# Editing a nanobody against holo-[acyl-carrier-protein] synthase

The starting design is a 118-residue nanobody whose three binding loops, CDR1 to CDR3, sit against a mostly helical surface of Paenibacillus holo-[acyl-carrier-protein] synthase.

Target: MIRGIGMDLVSISFVEQMLEKCGELFVQQYYSMEERELFACKKRHAEHFLAGRFAAKEALLKAIGTGMNCELDWNELEFLNHPGGQPYLVRSRSLEPYVQQQDSIHVSISHHGDYAAAFIIIESSQ

Starting design: EVQLVESGGGLVQPGRSLTLSCAASGFTVRNRFMGWYRQAPGKQRELVAAIAGGVIQYADSVKGRFTISRDNAKNSIYLQMNSLRPEDTALYYCARIIFINNQQLFVWGQGTQVTVSS

Here is the predicted structure of the unmutated complex.
Amino acid sequence: MIRGIGMDLVSISFVEQMLEKCGELFVQQYYSMEERELFACKKRHAEHFLAGRFAAKEALLKAIGTGMNCELDWNELEFLNHPGGQPYLVRSRSLEPYVQQQDSIHVSISHHGDYAAAFIIIESSQ
Amino acid sequence: EVQLVESGGGLVQPGRSLTLSCAASGFTVRNRFMGWYRQAPGKQRELVAAIAGGVIQYADSVKGRFTISRDNAKNSIYLQMNSLRPEDTALYYCARIIFINNQQLFVWGQGTQVTVSS
Repeated sequence: MIRGIGMDLVSISFVEQMLEKCGELFVQQYYSMEERELFACKKRHAEHFLAGRFAAKEALLKAIGTGMNCELDWNELEFLNHPGGQPYLVRSRSLEPYVQQQDSIHVSISHHGDYAAAFIIIESSQ
Repeated sequence: EVQLVESGGGLVQPGRSLTLSCAASGFTVRNRFMGWYRQAPGKQRELVAAIAGGVIQYADSVKGRFTISRDNAKNSIYLQMNSLRPEDTALYYCARIIFINNQQLFVWGQGTQVTVSS
């Protein structure tokens, strides 16, 4: 049974502007250490990766239904890739109030033009 | 409800020090993108210092003189201002900076006046 659905579109140009204006402060607030390490050597084009992860985090918050009033720290939301490239959400204690242990979380991230898109489905076994 | 309350402003002589405090309520300051901004009469509000996680950034004009810090137990951020100059005279604001829905949003305090003059 589907418990929640979220989708989001993030402008890659917006992420570029935030990197220029705020740099490390932006990245520290919105990305986990592991996400930052994954792309530490990329000076350019890191914005595609960052925009995809930002979109995934916004989509997750929409699927949970909390909006801007959520007490979750965005840098504690962590999206990594399996060896085959599929994105996935790392389950953490901070998600326990919002996602049940037996729920399945499905993630898709795509890029086209100036946009990154992310799609989240939260599926209950019950 | 989210609130930021600044304190510690006042009149001081050039070369002296002052510490500003910002108490937050409605959210925890830990790991949040927070900053101090200032606005002189007739000028735009400008960033003075910001903190997010373990990263700190200062405006060039205040590097080496000002220090931002965070106290999670008191849910507060601070700005230690040393070697104050007349050009530091401004209304100082505490802010929380949020990026969401392709926008930059701010939560502002009411501000505290700092006046540096002989």

Numbering runs sequentially along each chain, without an antibody scheme. In CDR1, Arg30 and Arg32 form salt bridges with target Asp73. CDR2 gathers around target Leu25, while CDR3 sets Phe99 among hydrophobic side chains. Structures and outcomes alike come from computation rather than measurement, so every binding verdict is a prediction.

## 1. Asn101Pro

In CDR3, the backbone of Asn101 hydrogen-bonds to target Glu58. Gain, loss or no change from Asn101Pro?

Prediction: A large loss. The binder can no longer be placed reliably. Proline lacks a backbone NH and restricts loop shape, which probably disrupts that bond.

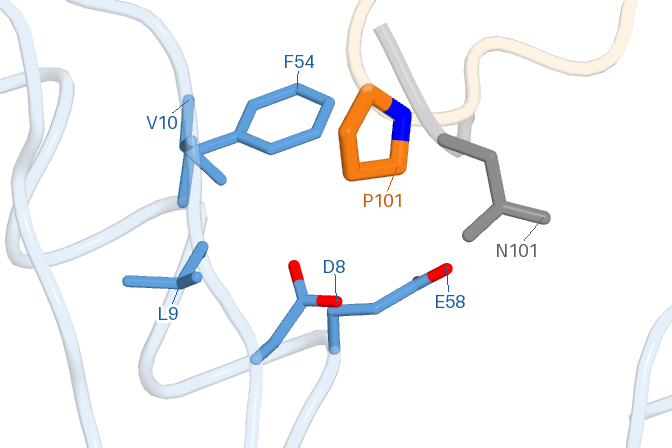
Asn101Pro, with the old side chain gray, the new one orange and target residues, including Phe54 and Glu58, blue. Only one of the repeated predictions is pictured each time, with dashes for its possible hydrogen bonds; the text follows the consensus of the predictions, so the two can differ.

## 2. Arg32Lys and Phe99Pro

Binder Arg32 pairs with target Asp73. Binder Phe99 nestles among target Phe14, Met18, Cys22, Phe26, Tyr30 and Phe54, its backbone hydrogen-bonding to Tyr30. With Arg32Lys and Phe99Pro, would binding get stronger?

Prediction: No, it would weaken greatly. No dependable pose emerges. Proline could both underfill the pocket and distort the backbone, but the two edits' effects cannot be separated.

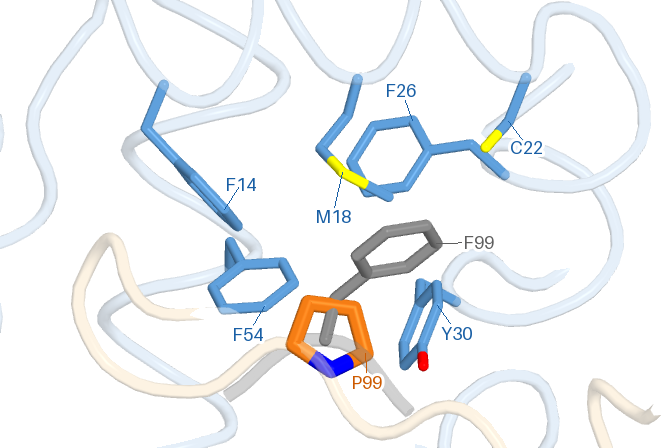
Phe99Pro among target Phe14, Met18, Phe26 and Tyr30.

## 3. Ile98Leu

Ile98 in CDR3 only grazes target Tyr30 and Met68. Is Ile98Leu an improvement over the baseline, the best design so far?

Prediction: No, a step backward, with an uncertain pose. Such faint contacts do not explain the loss.

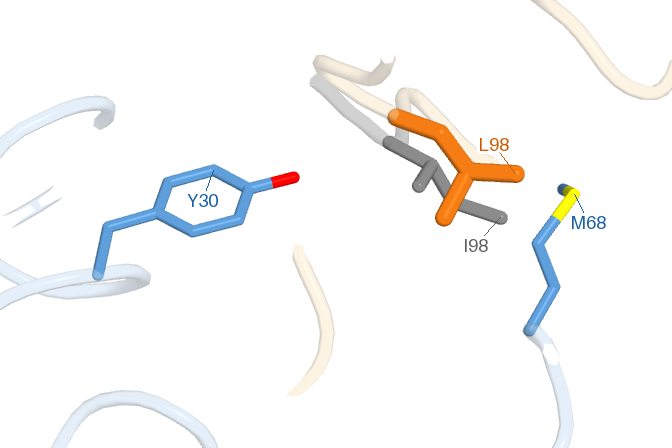
Ile98Leu beside target Tyr30 and Met68.

## 4. Val55Tyr

Val55 in CDR2 rests against target Glu24, Leu25 and Gln28. Is Val55Tyr bad news for binding?

Prediction: Yes, binding suffers. The model finds no convincing placement, perhaps because tyrosine is too bulky to lie against this helix.

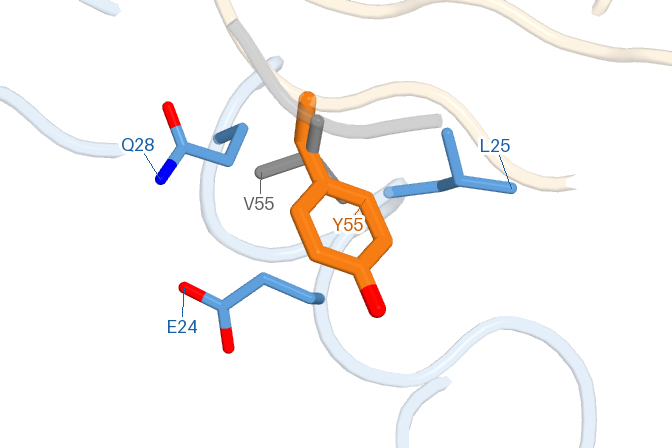
Val55Tyr beside target Glu24, Leu25 and Gln28.

## 5. Asn101Tyr

Binder Asn101 meets target Glu58 through a backbone hydrogen bond. Should Asn101Tyr go into affinity maturation?

Prediction: Optional; binding seems unaffected, and the baseline stays. Tyrosine keeps the bond and leans on target Glu58 and Lys62, while binder Phe99 loses target Phe54. The backbone may matter more here than the side chain.

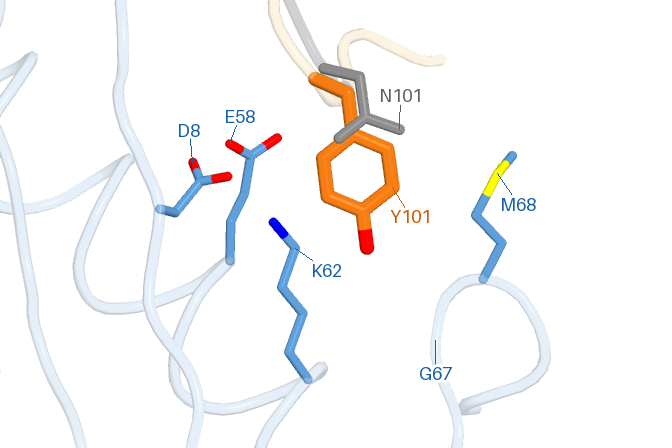
Asn101Tyr near target Glu58, Lys62 and Met68.

## 6. Ile100Arg

Ile100 in CDR3 lies against target Met68. Gain, loss or no change from Ile100Arg?

Prediction: A gain, and the edit joins the baseline. Arginine forms a salt bridge with target Glu58 and packs against it and Trp74. It likely suits this mixed surface by offering a positive tip on a long, partly nonpolar chain.

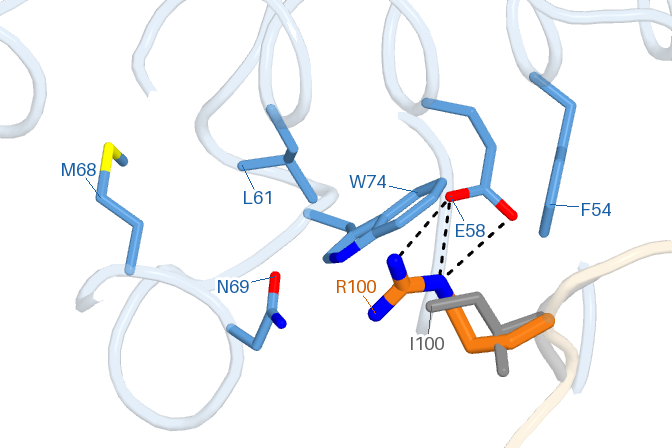
Ile100Arg near target Glu58, Met68 and Trp74.

## 7. Phe99Ile

Binder Phe99 occupies the hydrophobic pocket around target Phe14, Phe26 and Tyr30. If the binder carried Phe99Ile, would binding get stronger?

Prediction: Yes, much stronger, and the edit is kept. Isoleucine retains the backbone bond and the pocket contacts except target Cys22. Its compact, branched shape may fit more comfortably, though contacts alone do not explain so large a gain.

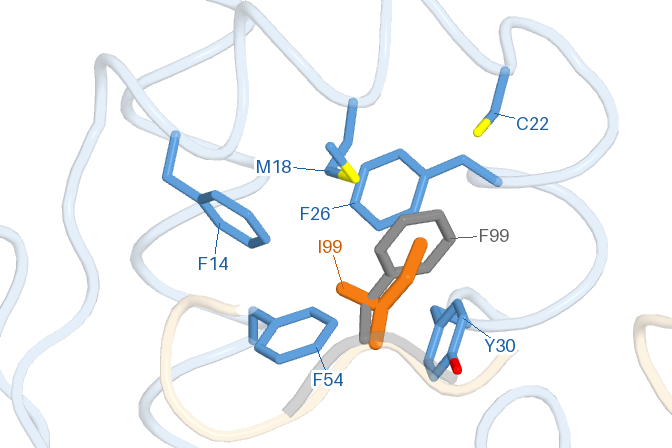
Phe99Ile among target Phe14, Cys22, Phe26 and Tyr30.

## 8. Ile97Ala

Ile97 in CDR3 just brushes target Tyr30. Is Ile97Ala an improvement over the baseline?

Prediction: No, a step backward. Alanine hardly reaches target Gln29 and Tyr30. Binder Phe33 stops packing against target Gln29, as does binder Asn102 against target Phe14, suggesting that isoleucine braces the loops.

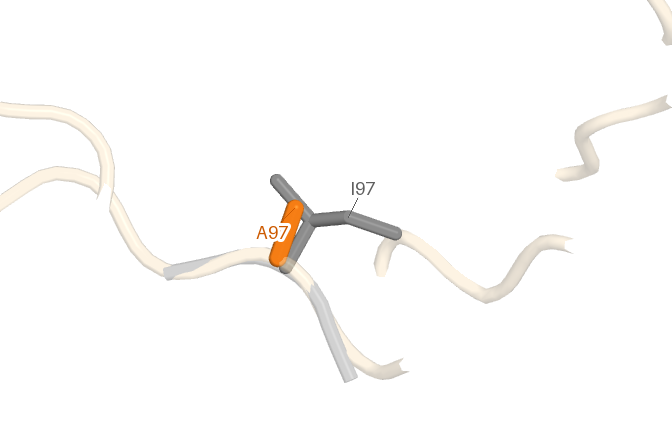
Ile97Ala, with no target residue close enough to draw.

## 9. Gln57Phe

Gln57 in CDR2 touches target Leu25. Does Gln57Phe spell trouble for binding?

Prediction: Yes, binding suffers. Phenylalanine touches the same leucine and finds no new partner, leaving the cause unclear.

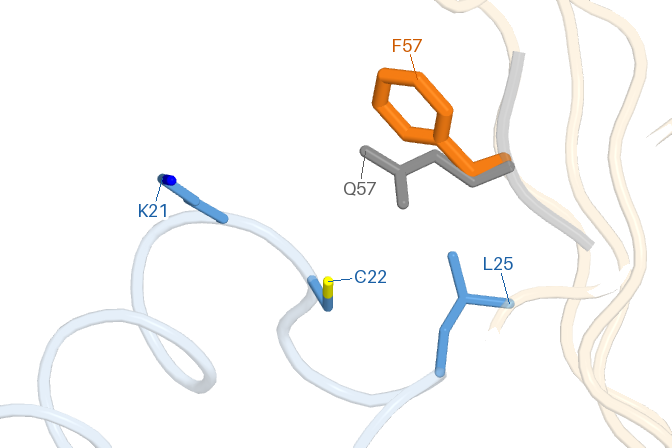
Gln57Phe near target Lys21, Cys22 and Leu25.

## 10. Gly53Arg and Gln103Arg

Gly53 in CDR2 skims target Gln28, and Gln103 in CDR3 skims target Phe14. Should Gly53Arg and Gln103Arg go into affinity maturation?

Prediction: Yes; together they seem to boost binding, and both join the baseline. Arg53 forms salt bridges with target Asp73 and Glu76, packs against and hydrogen-bonds to Asn75, and makes a backbone bond to Gln29. Binder Arg103 still only skims target Phe14.

Target Gln29 also trades its backbone bond with binder Phe33 for one with binder Asn31 and gains packing from binder Ala52. Binder Asn102 loses target Phe14. Charge pairing plausibly drives the gain, but neither edit is tested alone.

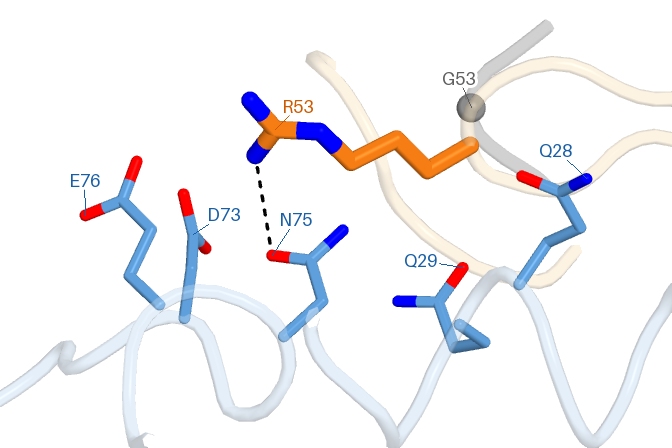
Gly53Arg near target Gln29, Asp73, Asn75 and Glu76.

## 11. Ile99Met

Binder Ile99 contacts target Phe14, Met18, Phe26, Tyr30 and Phe54. Gain, loss or no change from Ile99Met?

Prediction: A loss. Methionine keeps the same partners and backbone bond, so contacts offer no explanation. Its flexible chain may cost more to hold still.

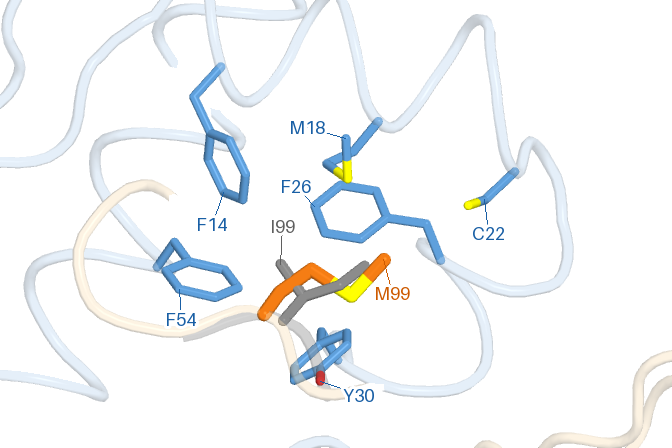
Ile99Met among target Phe14, Met18, Phe26 and Tyr30.

## 12. Ala52Lys

Ala52 in CDR2 tucks against target Leu25 and Gln29. With Ala52Lys, would binding get stronger?

Prediction: No, it would weaken sharply. The binder's position becomes uncertain, probably because lysine cannot fit where a methyl group sits.

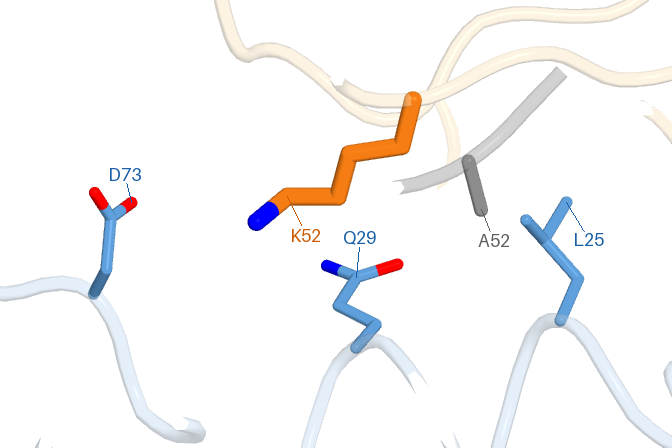
Ala52Lys near target Leu25, Gln29 and Asp73.

## 13. Arg53Gly and Ile99Pro

Binder Arg53 pairs with target Asp73 and Glu76, while binder Ile99 fills the pocket and bonds to target Tyr30. Does Arg53Gly with Ile99Pro improve on the baseline?

Prediction: No, a long step backward, without a trustworthy pose. Removing the charge and constraining the backbone could both contribute. Both Pro99 variants fare badly, but neither isolates proline.

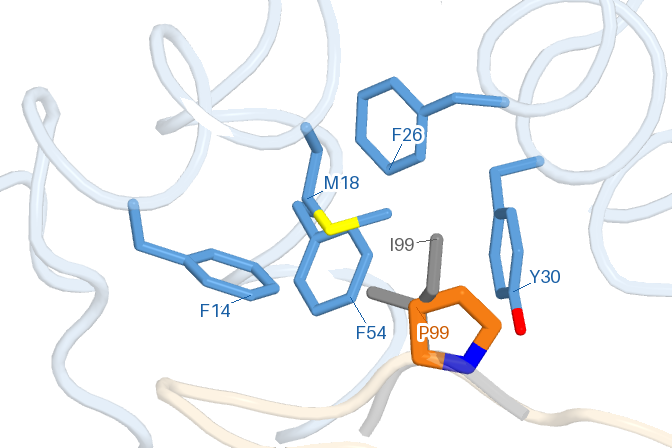
Ile99Pro among target Phe14, Phe26, Tyr30 and Phe54.

## 14. Val55Thr

Binder Val55 lies along target Glu24, Leu25 and Gln28. Is Val55Thr bad news for binding?

Prediction: No, it is about neutral, and the baseline keeps valine. Threonine retains target Leu25 and Gln28 but not Glu24, and binder Gln104 loses its hydrogen bond to target Lys21. Set beside Val55Tyr, this suggests size matters more than polarity.

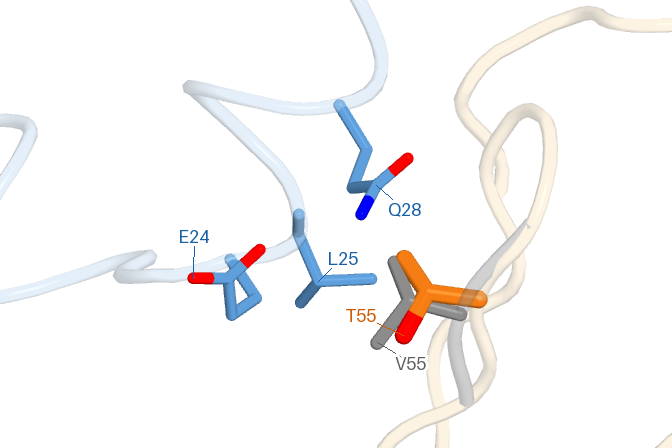
Val55Thr beside target Glu24, Leu25 and Gln28.

## 15. Ile99Phe and Arg100Ile

Binder Ile99 sits in the pocket, while neighboring Arg100 engages target Glu58, Met68 and Trp74. Should Ile99Phe and Arg100Ile go into affinity maturation?

Prediction: No; they seem to undermine binding severely. Phenylalanine adds target Cys22, but isoleucine only brushes target Glu58. The lost salt bridge and packing probably compound a poorer pocket fit.

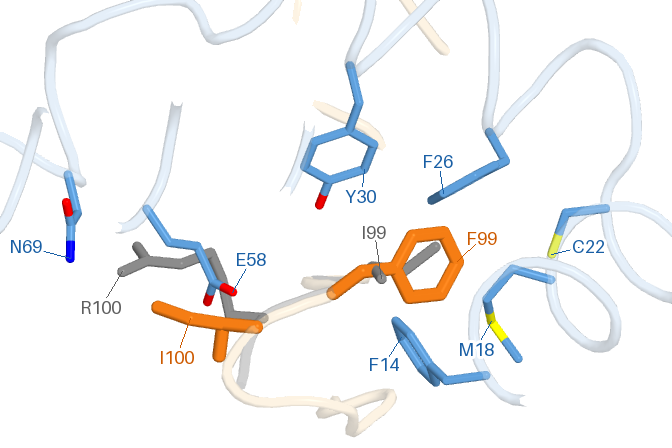
Ile99Phe and Arg100Ile near target Phe14, Cys22, Tyr30 and Glu58.

## 16. Ile99Phe

Binder Ile99 reaches target Phe54 as well as Phe14, Met18, Phe26 and Tyr30. Gain, loss or no change from Ile99Phe alone?

Prediction: A loss, though smaller than with Arg100Ile added. Phenylalanine gains target Cys22 but loses Phe54. Binder Phe33 loses target Cys22, and binder Arg32 loses a salt bridge to target Glu71. The ring may nudge CDR1 out of place.

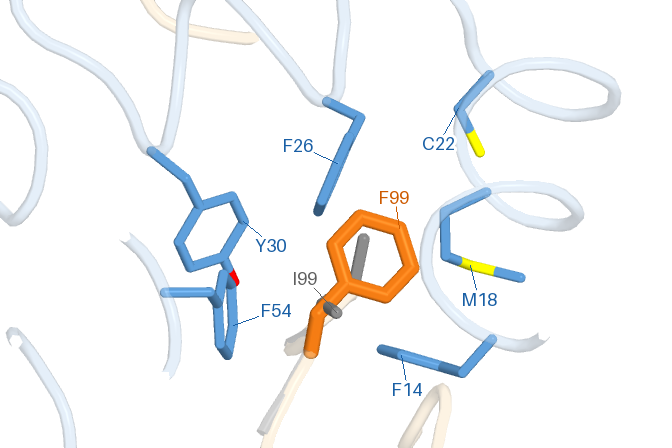
Ile99Phe among target Phe14, Cys22, Tyr30 and Phe54.

## What this target wants

The best design carries Gly53Arg, Phe99Ile, Ile100Arg and Gln103Arg, and is predicted to bind far better than the start.

Final design: EVQLVESGGGLVQPGRSLTLSCAASGFTVRNRFMGWYRQAPGKQRELVAAIARGVIQYADSVKGRFTISRDNAKNSIYLQMNSLRPEDTALYYCARIIIRNNRQLFVWGQGTQVTVSS

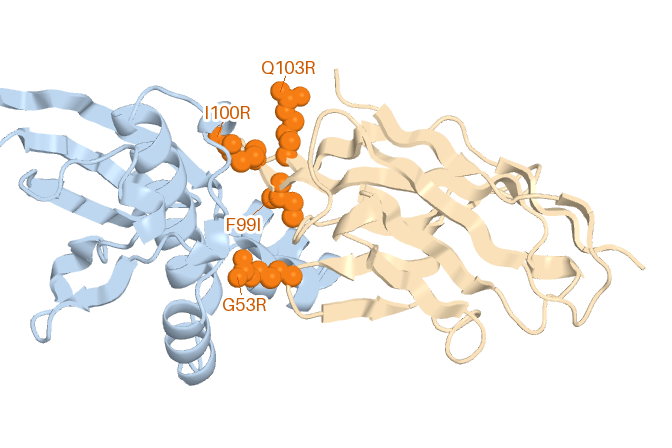
The final complex, with the target pale blue, the binder pale orange and side chains that differ from the start as orange spheres.

The predictions favor a compact hydrophobic anchor supported by positive charges. At binder position 99, isoleucine suits the target's aromatic pocket better than phenylalanine or methionine. Arginine is favored at 100, facing target Glu58 and Trp74. Binder Arg32 and Arg53 meet the acidic patch of target Glu71, Asp73 and Glu76, though Arg53's benefit is seen only alongside Arg103.

Near target Leu25, the predictions favor alanine at binder position 52, valine or threonine at 55, and glutamine at 57 over the bulkier replacements tried. They also favor keeping binder Ile97 and Ile98 despite their faint contacts. Position 101 accepts asparagine or tyrosine, but proline is best avoided there and probably at 99, where the binder's backbone also hydrogen-bonds to the target.